Sequence variants of a minibinder against a Frankia RapZ C-terminal domain-containing protein

The starting design is a 70-residue minibinder that rests two helices against a mostly helical face of its target, a RapZ C-terminal domain-containing protein from Frankia. All structures and binding changes described here are computed predictions, not laboratory measurements.

Target sequence: MTRYQITSGGYLHGDPGETDIEVDLRPYRDPHAAANLRYLTAHDQEVQDAVRGTPGVTDLVDETVARALALDEDEVTITSFCAGGRHRGPVAGEMIADGLRAAGGEVDLFHRDLGKAVVERAVREVDR

Starting design: MSEEEENEEEKEILRAQRQIAVEIFLILVRMKRSGNFEDEEDRKILEEIEEGKRILKRILIFLNRKIKAL

In silico complex, binder last:
Amino acid sequence: MTRYQITSGGYLHGDPGETDIEVDLRPYRDPHAAANLRYLTAHDQEVQDAVRGTPGVTDLVDETVARALALDEDEVTITSFCAGGRHRGPVAGEMIADGLRAAGGEVDLFHRDLGKAVVERAVREVDR
Amino acid sequence: MSEEEENEEEKEILRAQRQIAVEIFLILVRMKRSGNFEDEEDRKILEEIEEGKRILKRILIFLNRKIKAL
């Protein structure tokens, strides 16, 4: 039975390292820019709702789940990264984990950067 | 034929079914991403794509359970 290891994080806190599937959430709308969400995290329902409602995120999650299921390996590693590691990366990581568990996968999810301080306005590197 | 040989043959069939189900799921994801759904009739096809994805997830759960049981 395949085990899935998912790590979420932010590129501003370091690159994800080697992984079977790297998911980059930076092209997707950043809820961090909303004043009421700036200091919330993926544990907050408001952030979860914002990311799930972002165009293209559910499609990216569905594609990631399908690609992971197609790998015939004992262990599959997945990274789900955005700029800061507090919003898009962690929420997408939760969505991917939910999809893999629903398909019968054994999933470990680790939020690498969720507790780290907000990184101010490195906009050109993070908004791509 | 031993029970182990029969189980391995059944596992091979189930794994092939699982691979096909995953491939169909991926096709549906790609159709949604690249398709043009501007017509109202096309938007109904989009709903069928989403339902198909839900059905395939349930089928994958079933297949994984059967493989694990063998």

On the binder's first helix, Val22, Phe25 and Leu26 gather around target Ala66, and Val29 lies against target Glu63. Binder Lys32 and Arg33 form salt bridges with target Asp59 and Glu63, respectively. On the second helix, Lys53 and Lys57 pair with target Asp62, Ile61 and Asn64 meet target Ala103, and Lys68 reaches target Met1. Like charges also come close: binder Arg30 sits near target Arg67, and binder Glu50 near target Asp59 and Asp62.

Each variant is built from and compared with the parent sequence, meaning the best design up to that point. All mutations are in the binder.

1. The V29S substitution is predicted to enhance affinity for the target. Valine in this first-helix position only leans against target Glu63, whereas serine keeps the contact and adds a hydrogen bond. A small hydroxyl plausibly suits the neighboring carboxylate better than a hydrocarbon branch does. Binder Phe25 also gains contact with target Glu63, and binder Leu60 with target Ala66. This variant becomes the parent sequence.

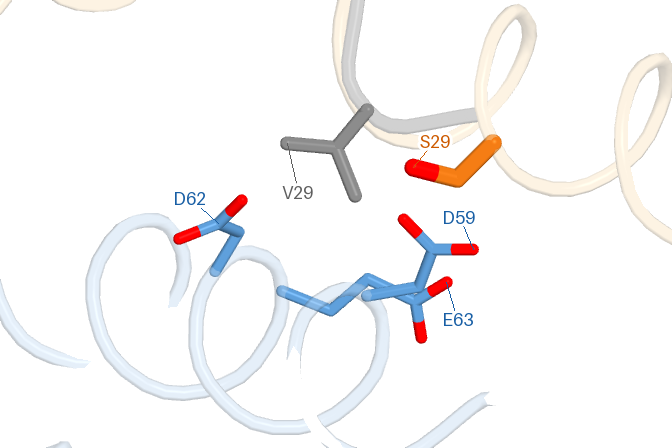
V29S near target Asp59, Asp62 and Glu63, with the old side chain in gray, the new one in orange and target residues in blue. In every panel, a dashed line is a polar contact in that particular model; the text follows the consensus of the predictions, so the two can differ.

2. Introducing K66R is expected to leave binding to the target intact. Neither lysine nor arginine at this second-helix position engages the target consistently, and the exchange preserves the positive charge. The mutation is not carried forward.

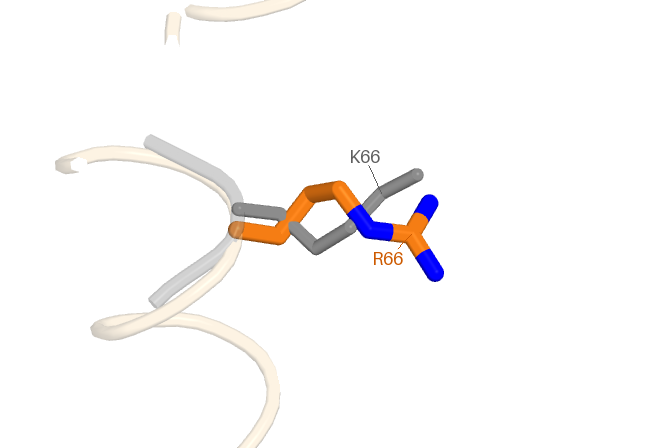
K66R, with no target residue near enough to be drawn.

3. I61Y is modelled as neutral for binding. On the second helix, Ile61 touches target Ala103, and the larger tyrosine extends to Ala102 as well. Binder Asn64 recovers a hydrogen bond to the target's Ala103 backbone and binder Lys68 settles against target Gly104, while binder Leu60 leaves target Ala66. The ring evidently fits but brings no net benefit, so the parent sequence stays.

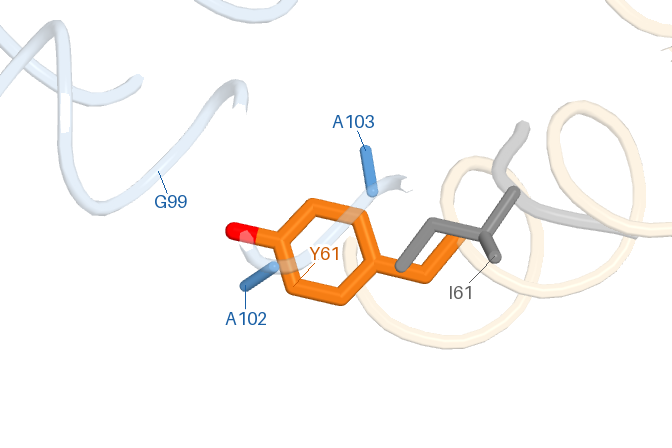
I61Y beside target Gly99, Ala102 and Ala103.

4. The L26Q substitution reduces predicted affinity for the target. In the parent sequence, Leu26 on the first helix lies against target Glu63 and Arg67. With glutamine, the binder cannot be placed reliably, so the new contacts are unknown. Although both target residues are charged, their side chains have hydrocarbon stems, which probably favor a nonpolar partner over an amide. Leucine is retained.

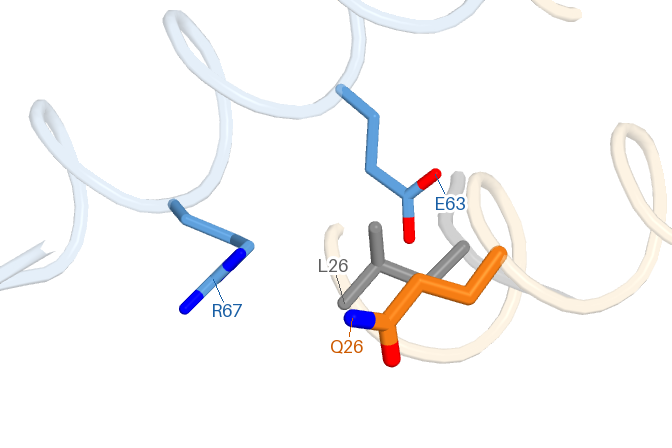
L26Q with target Glu63 and Arg67.

5. Introducing Q19N, V22M, L26F and K68E together is predicted to leave binding essentially unchanged. Phe26 keeps leucine's contacts with target Glu63 and Arg67, consistent with a preference for a hydrophobic residue there. Met22 retains target Ala70 but gives up Ala66, and position 19 only grazes target Ala70 before and after. Position 68 stays marginal despite its reversed charge, brushing target Met1 and Thr2 instead of Met1 and Gly104. Individual effects could cancel, and none of these mutations is kept.

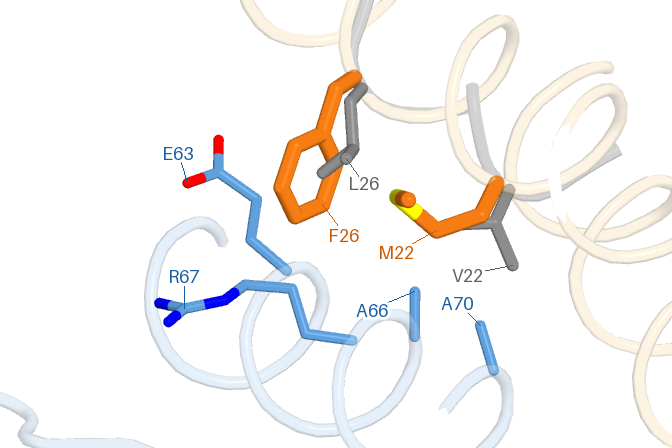
L26F and V22M against target Glu63, Ala66, Arg67 and Ala70.

6. The combination of R18A, S29T, K53H and K57R is computed to be unfavorable for binding. In the parent sequence, Arg18 contacts target Ala70 and forms a salt bridge with Asp72. Ser29 hydrogen-bonds to target Glu63, Lys53 pairs with target Asp59, and Lys57 lightly touches target Asp62. The variant has no dependable bound arrangement. Alanine and a mostly uncharged histidine would remove positive charge facing the aspartates, a plausible cause, but no single mutation can be blamed. The set is discarded.

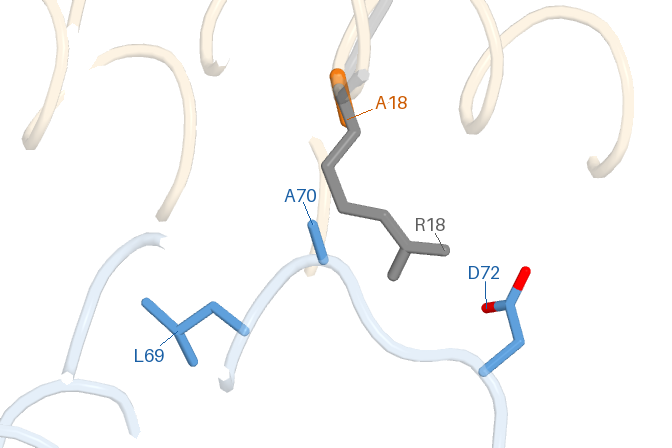
R18A near target Leu69, Ala70 and Asp72, with the variant superimposed on the parent's pose.

7. The K68I substitution is predicted to enhance affinity for the target greatly. Near the end of the second helix, Lys68 only skims target Met1 and Gly104, whereas isoleucine sits firmly against Gly104. Glycine leaves the target's backbone exposed, and a compact hydrophobic side chain may cover it better than a flexible, charged one.

Along the same helix, Lys57 closes on target Asp62, Ile61 reaches target Ala102, and Asn64 regains its hydrogen bond to the Ala103 backbone, although Leu60 loses its hold on target Ala66. The Asn64 bond also appeared with I61Y, so it is unlikely to explain the gain alone. This variant becomes the parent sequence.

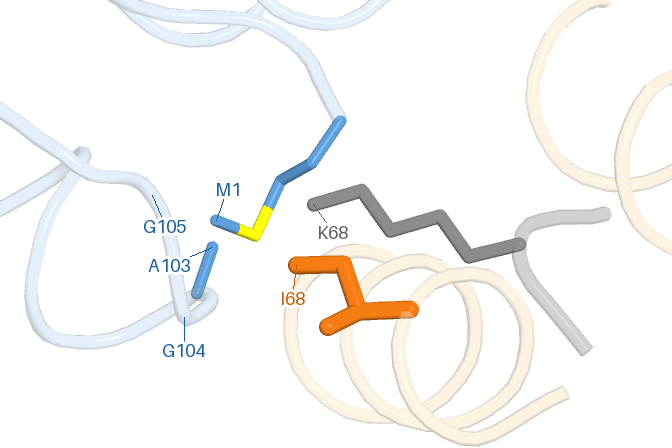
K68I among target Met1, Ala103, Gly104 and Gly105.

8. Introducing R15K, K53R, I59K and I61V together is expected to raise binding to the target. On the first helix, Lys15 preserves arginine's salt bridge with target Asp72 and adds close contact with that residue. Arg53 likewise preserves the bridge to target Asp59, and binder Glu50 no longer sits close to that like charge. Val61 keeps target Ala103 but releases Ala102, while binder position 59 has no persistent contact in either form. Better electrostatics may contribute, though credit cannot be assigned to one mutation. All four enter the parent sequence.

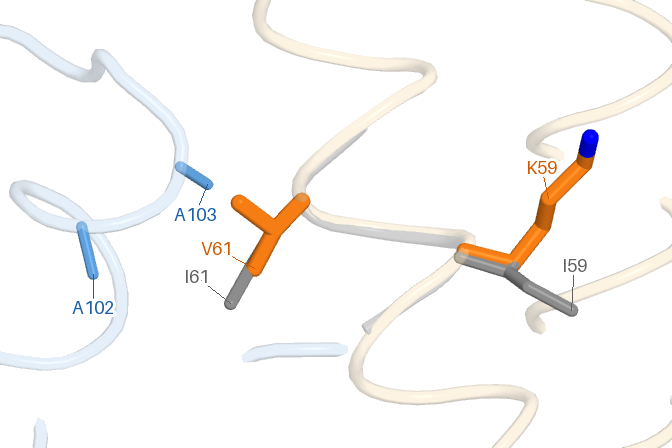
I61V and I59K, shown with target Ala102 and Ala103.

9. K15Y is predicted to be unfavorable for binding. Lys15 lies against target Asp72 and pairs with its charge, but tyrosine makes no lasting contact with the target. Binder Arg18 also loses its bridge to Asp72, and a new hydrogen bond from binder Gln19 to the target's Ala70 backbone does not compensate. The aspartate appears to need a positive partner at position 15, and lysine stays.

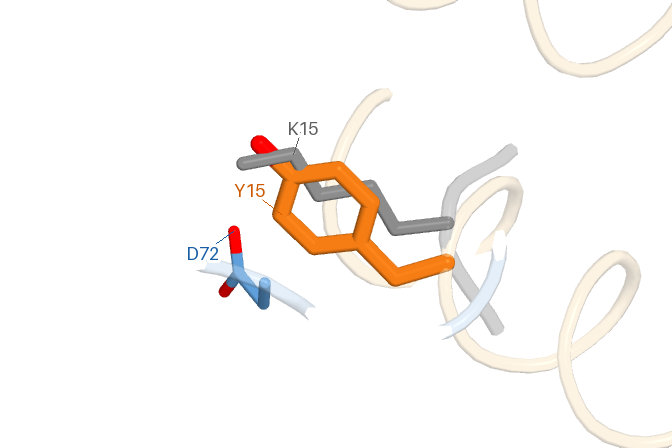
K15Y and target Asp72.

10. The K15F substitution reduces modelled affinity for the target. Phenylalanine only brushes target Asp72 and cannot replace the lysine's salt bridge, and binder Arg18 again loses its own. Both aromatic residues fare worse than lysine, which points to the missing charge as the shared cause. The parent sequence is unchanged.

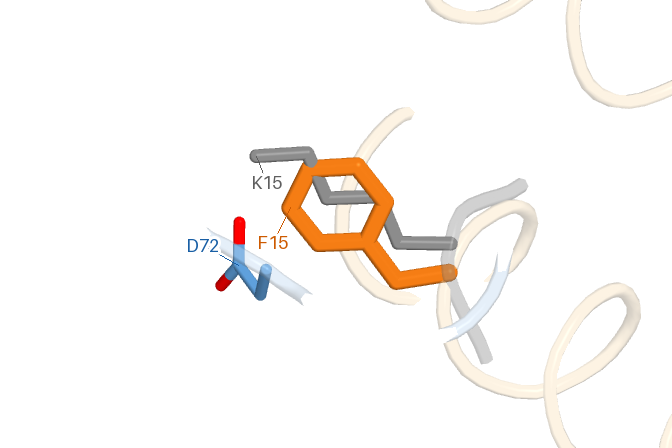
K15F and target Asp72.

11. Introducing R65L is predicted to leave binding to the target intact. On the second helix, Arg65 hydrogen-bonds to the backbone of target Ala102 and lies across Ala103 and Gly104. Leucine keeps only the Ala103 contact. The contacts do not explain why this loss costs so little, but arginine appears dispensable here. The mutation is not adopted.

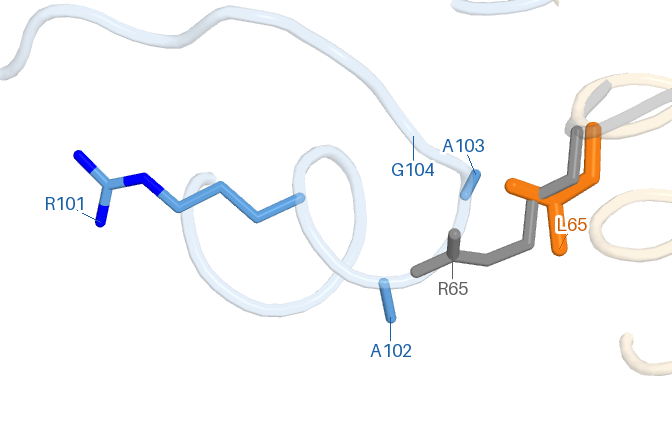
R65L alongside target Arg101, Ala102, Ala103 and Gly104.

12. R53S is computed to be strongly unfavorable for binding. Arg53 forms a salt bridge from the second helix to target Asp59, and with serine the binder's placement becomes uncertain. Serine has neither the reach nor the charge to serve this acidic patch. Since lysine also made the bridge, the likely requirement is a long, positive side chain. Arginine is retained.

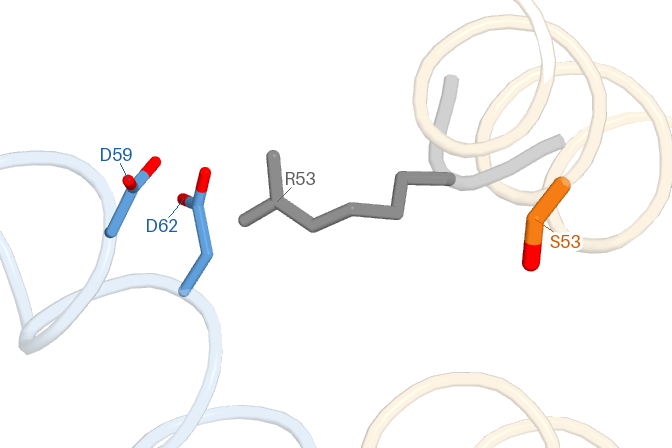
R53S near target Asp59 and Asp62, with the variant overlaid on the parent's pose.

13. The L60R substitution is predicted to reduce affinity for the target sharply. Leu60 on the second helix makes only glancing contact with target Ala66 and Leu69, yet the arginine variant yields no trustworthy complex. A long, charged side chain may be hard to accommodate beside this nonpolar surface, or it may disturb the binder's own helix packing. Leucine stays.

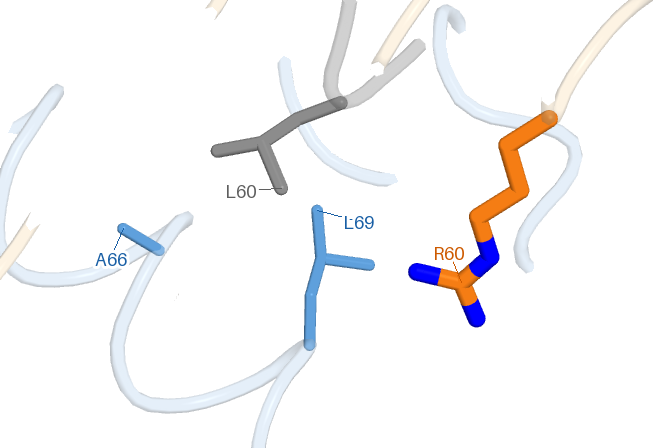
L60R near target Ala66 and Leu69, with the variant placed in the parent's pose.

14. Introducing F25Y, V61F, N64I and R65V together is expected to lower binding substantially. In the parent sequence, Phe25 spans target Asp62, Glu63 and Ala66. Binder Val61, Asn64 and Arg65 surround target Ala103, with the latter two hydrogen-bonding to the target's backbone. The variant's position on the target is unresolved.

Earlier variants tolerated an aromatic residue at 61 and a nonpolar one at 65. Suspicion therefore leans toward the added hydroxyl at 25 or the lost amide at 64, although the combination itself could be responsible. None is kept.

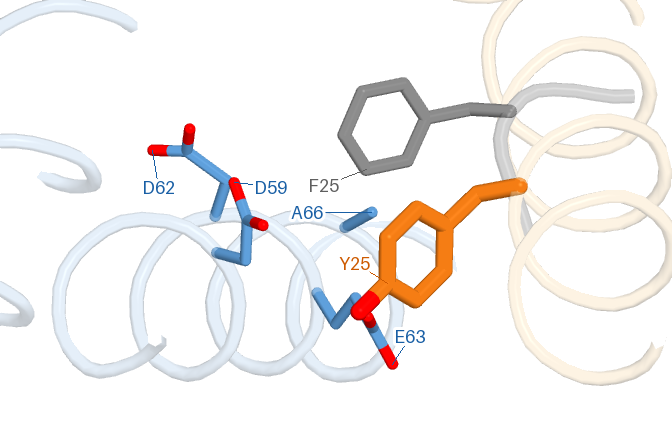
F25Y near target Asp59, Asp62, Glu63 and Ala66, with the variant superimposed on the parent's pose.

15. The combination of E6K, Q19K, D42P and N64T is predicted to be unfavorable for binding. Thr64 keeps asparagine's contacts with target Leu69 and Ala103 but loses the backbone hydrogen bond. Binder positions 6 and 42 remain without regular target contact, and position 19 still just grazes target Ala70. Elsewhere, binder Arg18 loses its bridge to target Asp72, and binder Lys32 and Arg65 loosen from target Asp59 and Ala103, respectively. The missing hydrogen bond is a plausible cause, but the other mutations, including a proline in the second helix, cannot be excluded. The parent sequence stands.

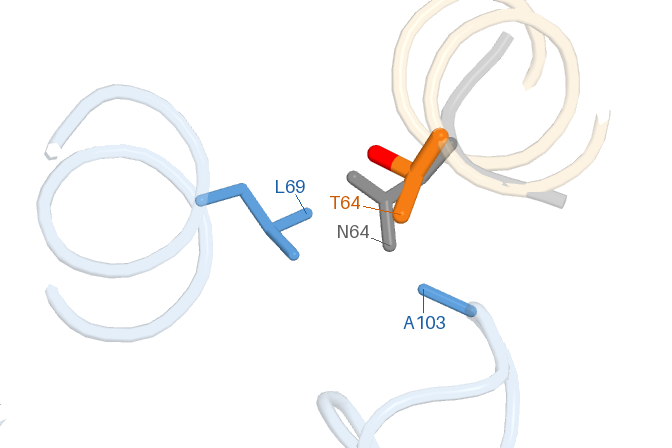
N64T against target Leu69 and Ala103.

16. The Q19N substitution is modelled as neutral with respect to affinity for the target. Either amide makes only faint contact from the first helix to target Ala70. Binder Leu60 moves onto target Ala66, while binder Asn64 loosens from target Ala103 and binder Arg18 loses its bridge to target Asp72. That bridge thus seems expendable while Lys15 is present. The mutation is not carried forward.

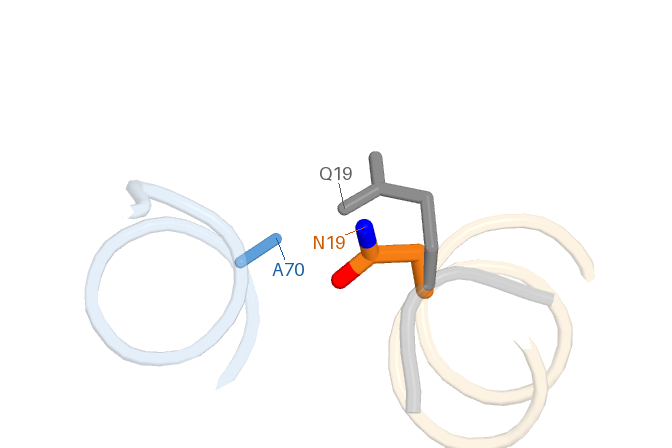
Q19N beside target Ala70.

The best design overall is variant 8, which carries R15K, V29S, K53R, I59K, I61V and K68I. Its interface is modelled with confidence, and its predicted binding is far better than that of the starting design.

Final design: MSEEEENEEEKEILKAQRQIAVEIFLILSRMKRSGNFEDEEDRKILEEIEEGRRILKRKLVFLNRKIIAL

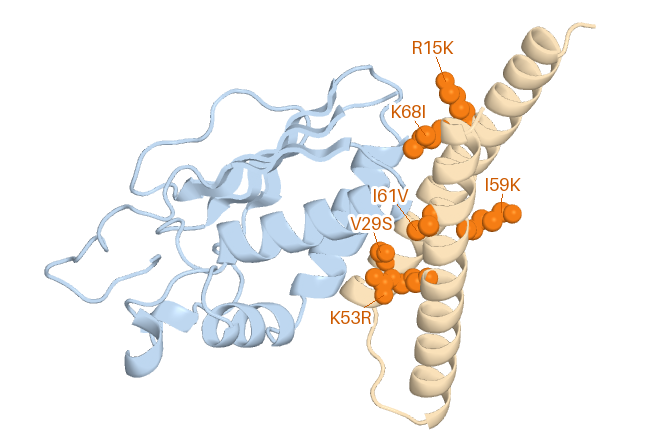
The whole final complex, with the target in pale blue, the binder in pale orange and side chains that differ from the start as orange spheres.

The predictions favor a binder with a hydrophobic center flanked by positive charges. Long, basic side chains suit the target's acidic residues: binder Lys15 and Arg18 face Asp72, Lys32 and Arg53 face Asp59, Lys57 faces Asp62, and Arg33 faces Glu63. Single mutations support this most directly at positions 15 and 53. In the center, binder Val22, Phe25 and Leu26 cover the target helix from Asp62 to Ala70, with Leu60 at the margin. A small serine is preferred to valine at 29, beside target Glu63, although its hydrogen bond is not evident in the final model.

Around target Ala102 to Gly104, the predictions favor a hydrophobic isoleucine at binder position 68 and, less certainly, an asparagine at 64 that bonds to the backbone. Positions 19, 61, 65 and 66 accept some variation. The changes to avoid are an aromatic residue in place of the charge at 15, a polar amide at 26, a short uncharged side chain at 53 and arginine at 60.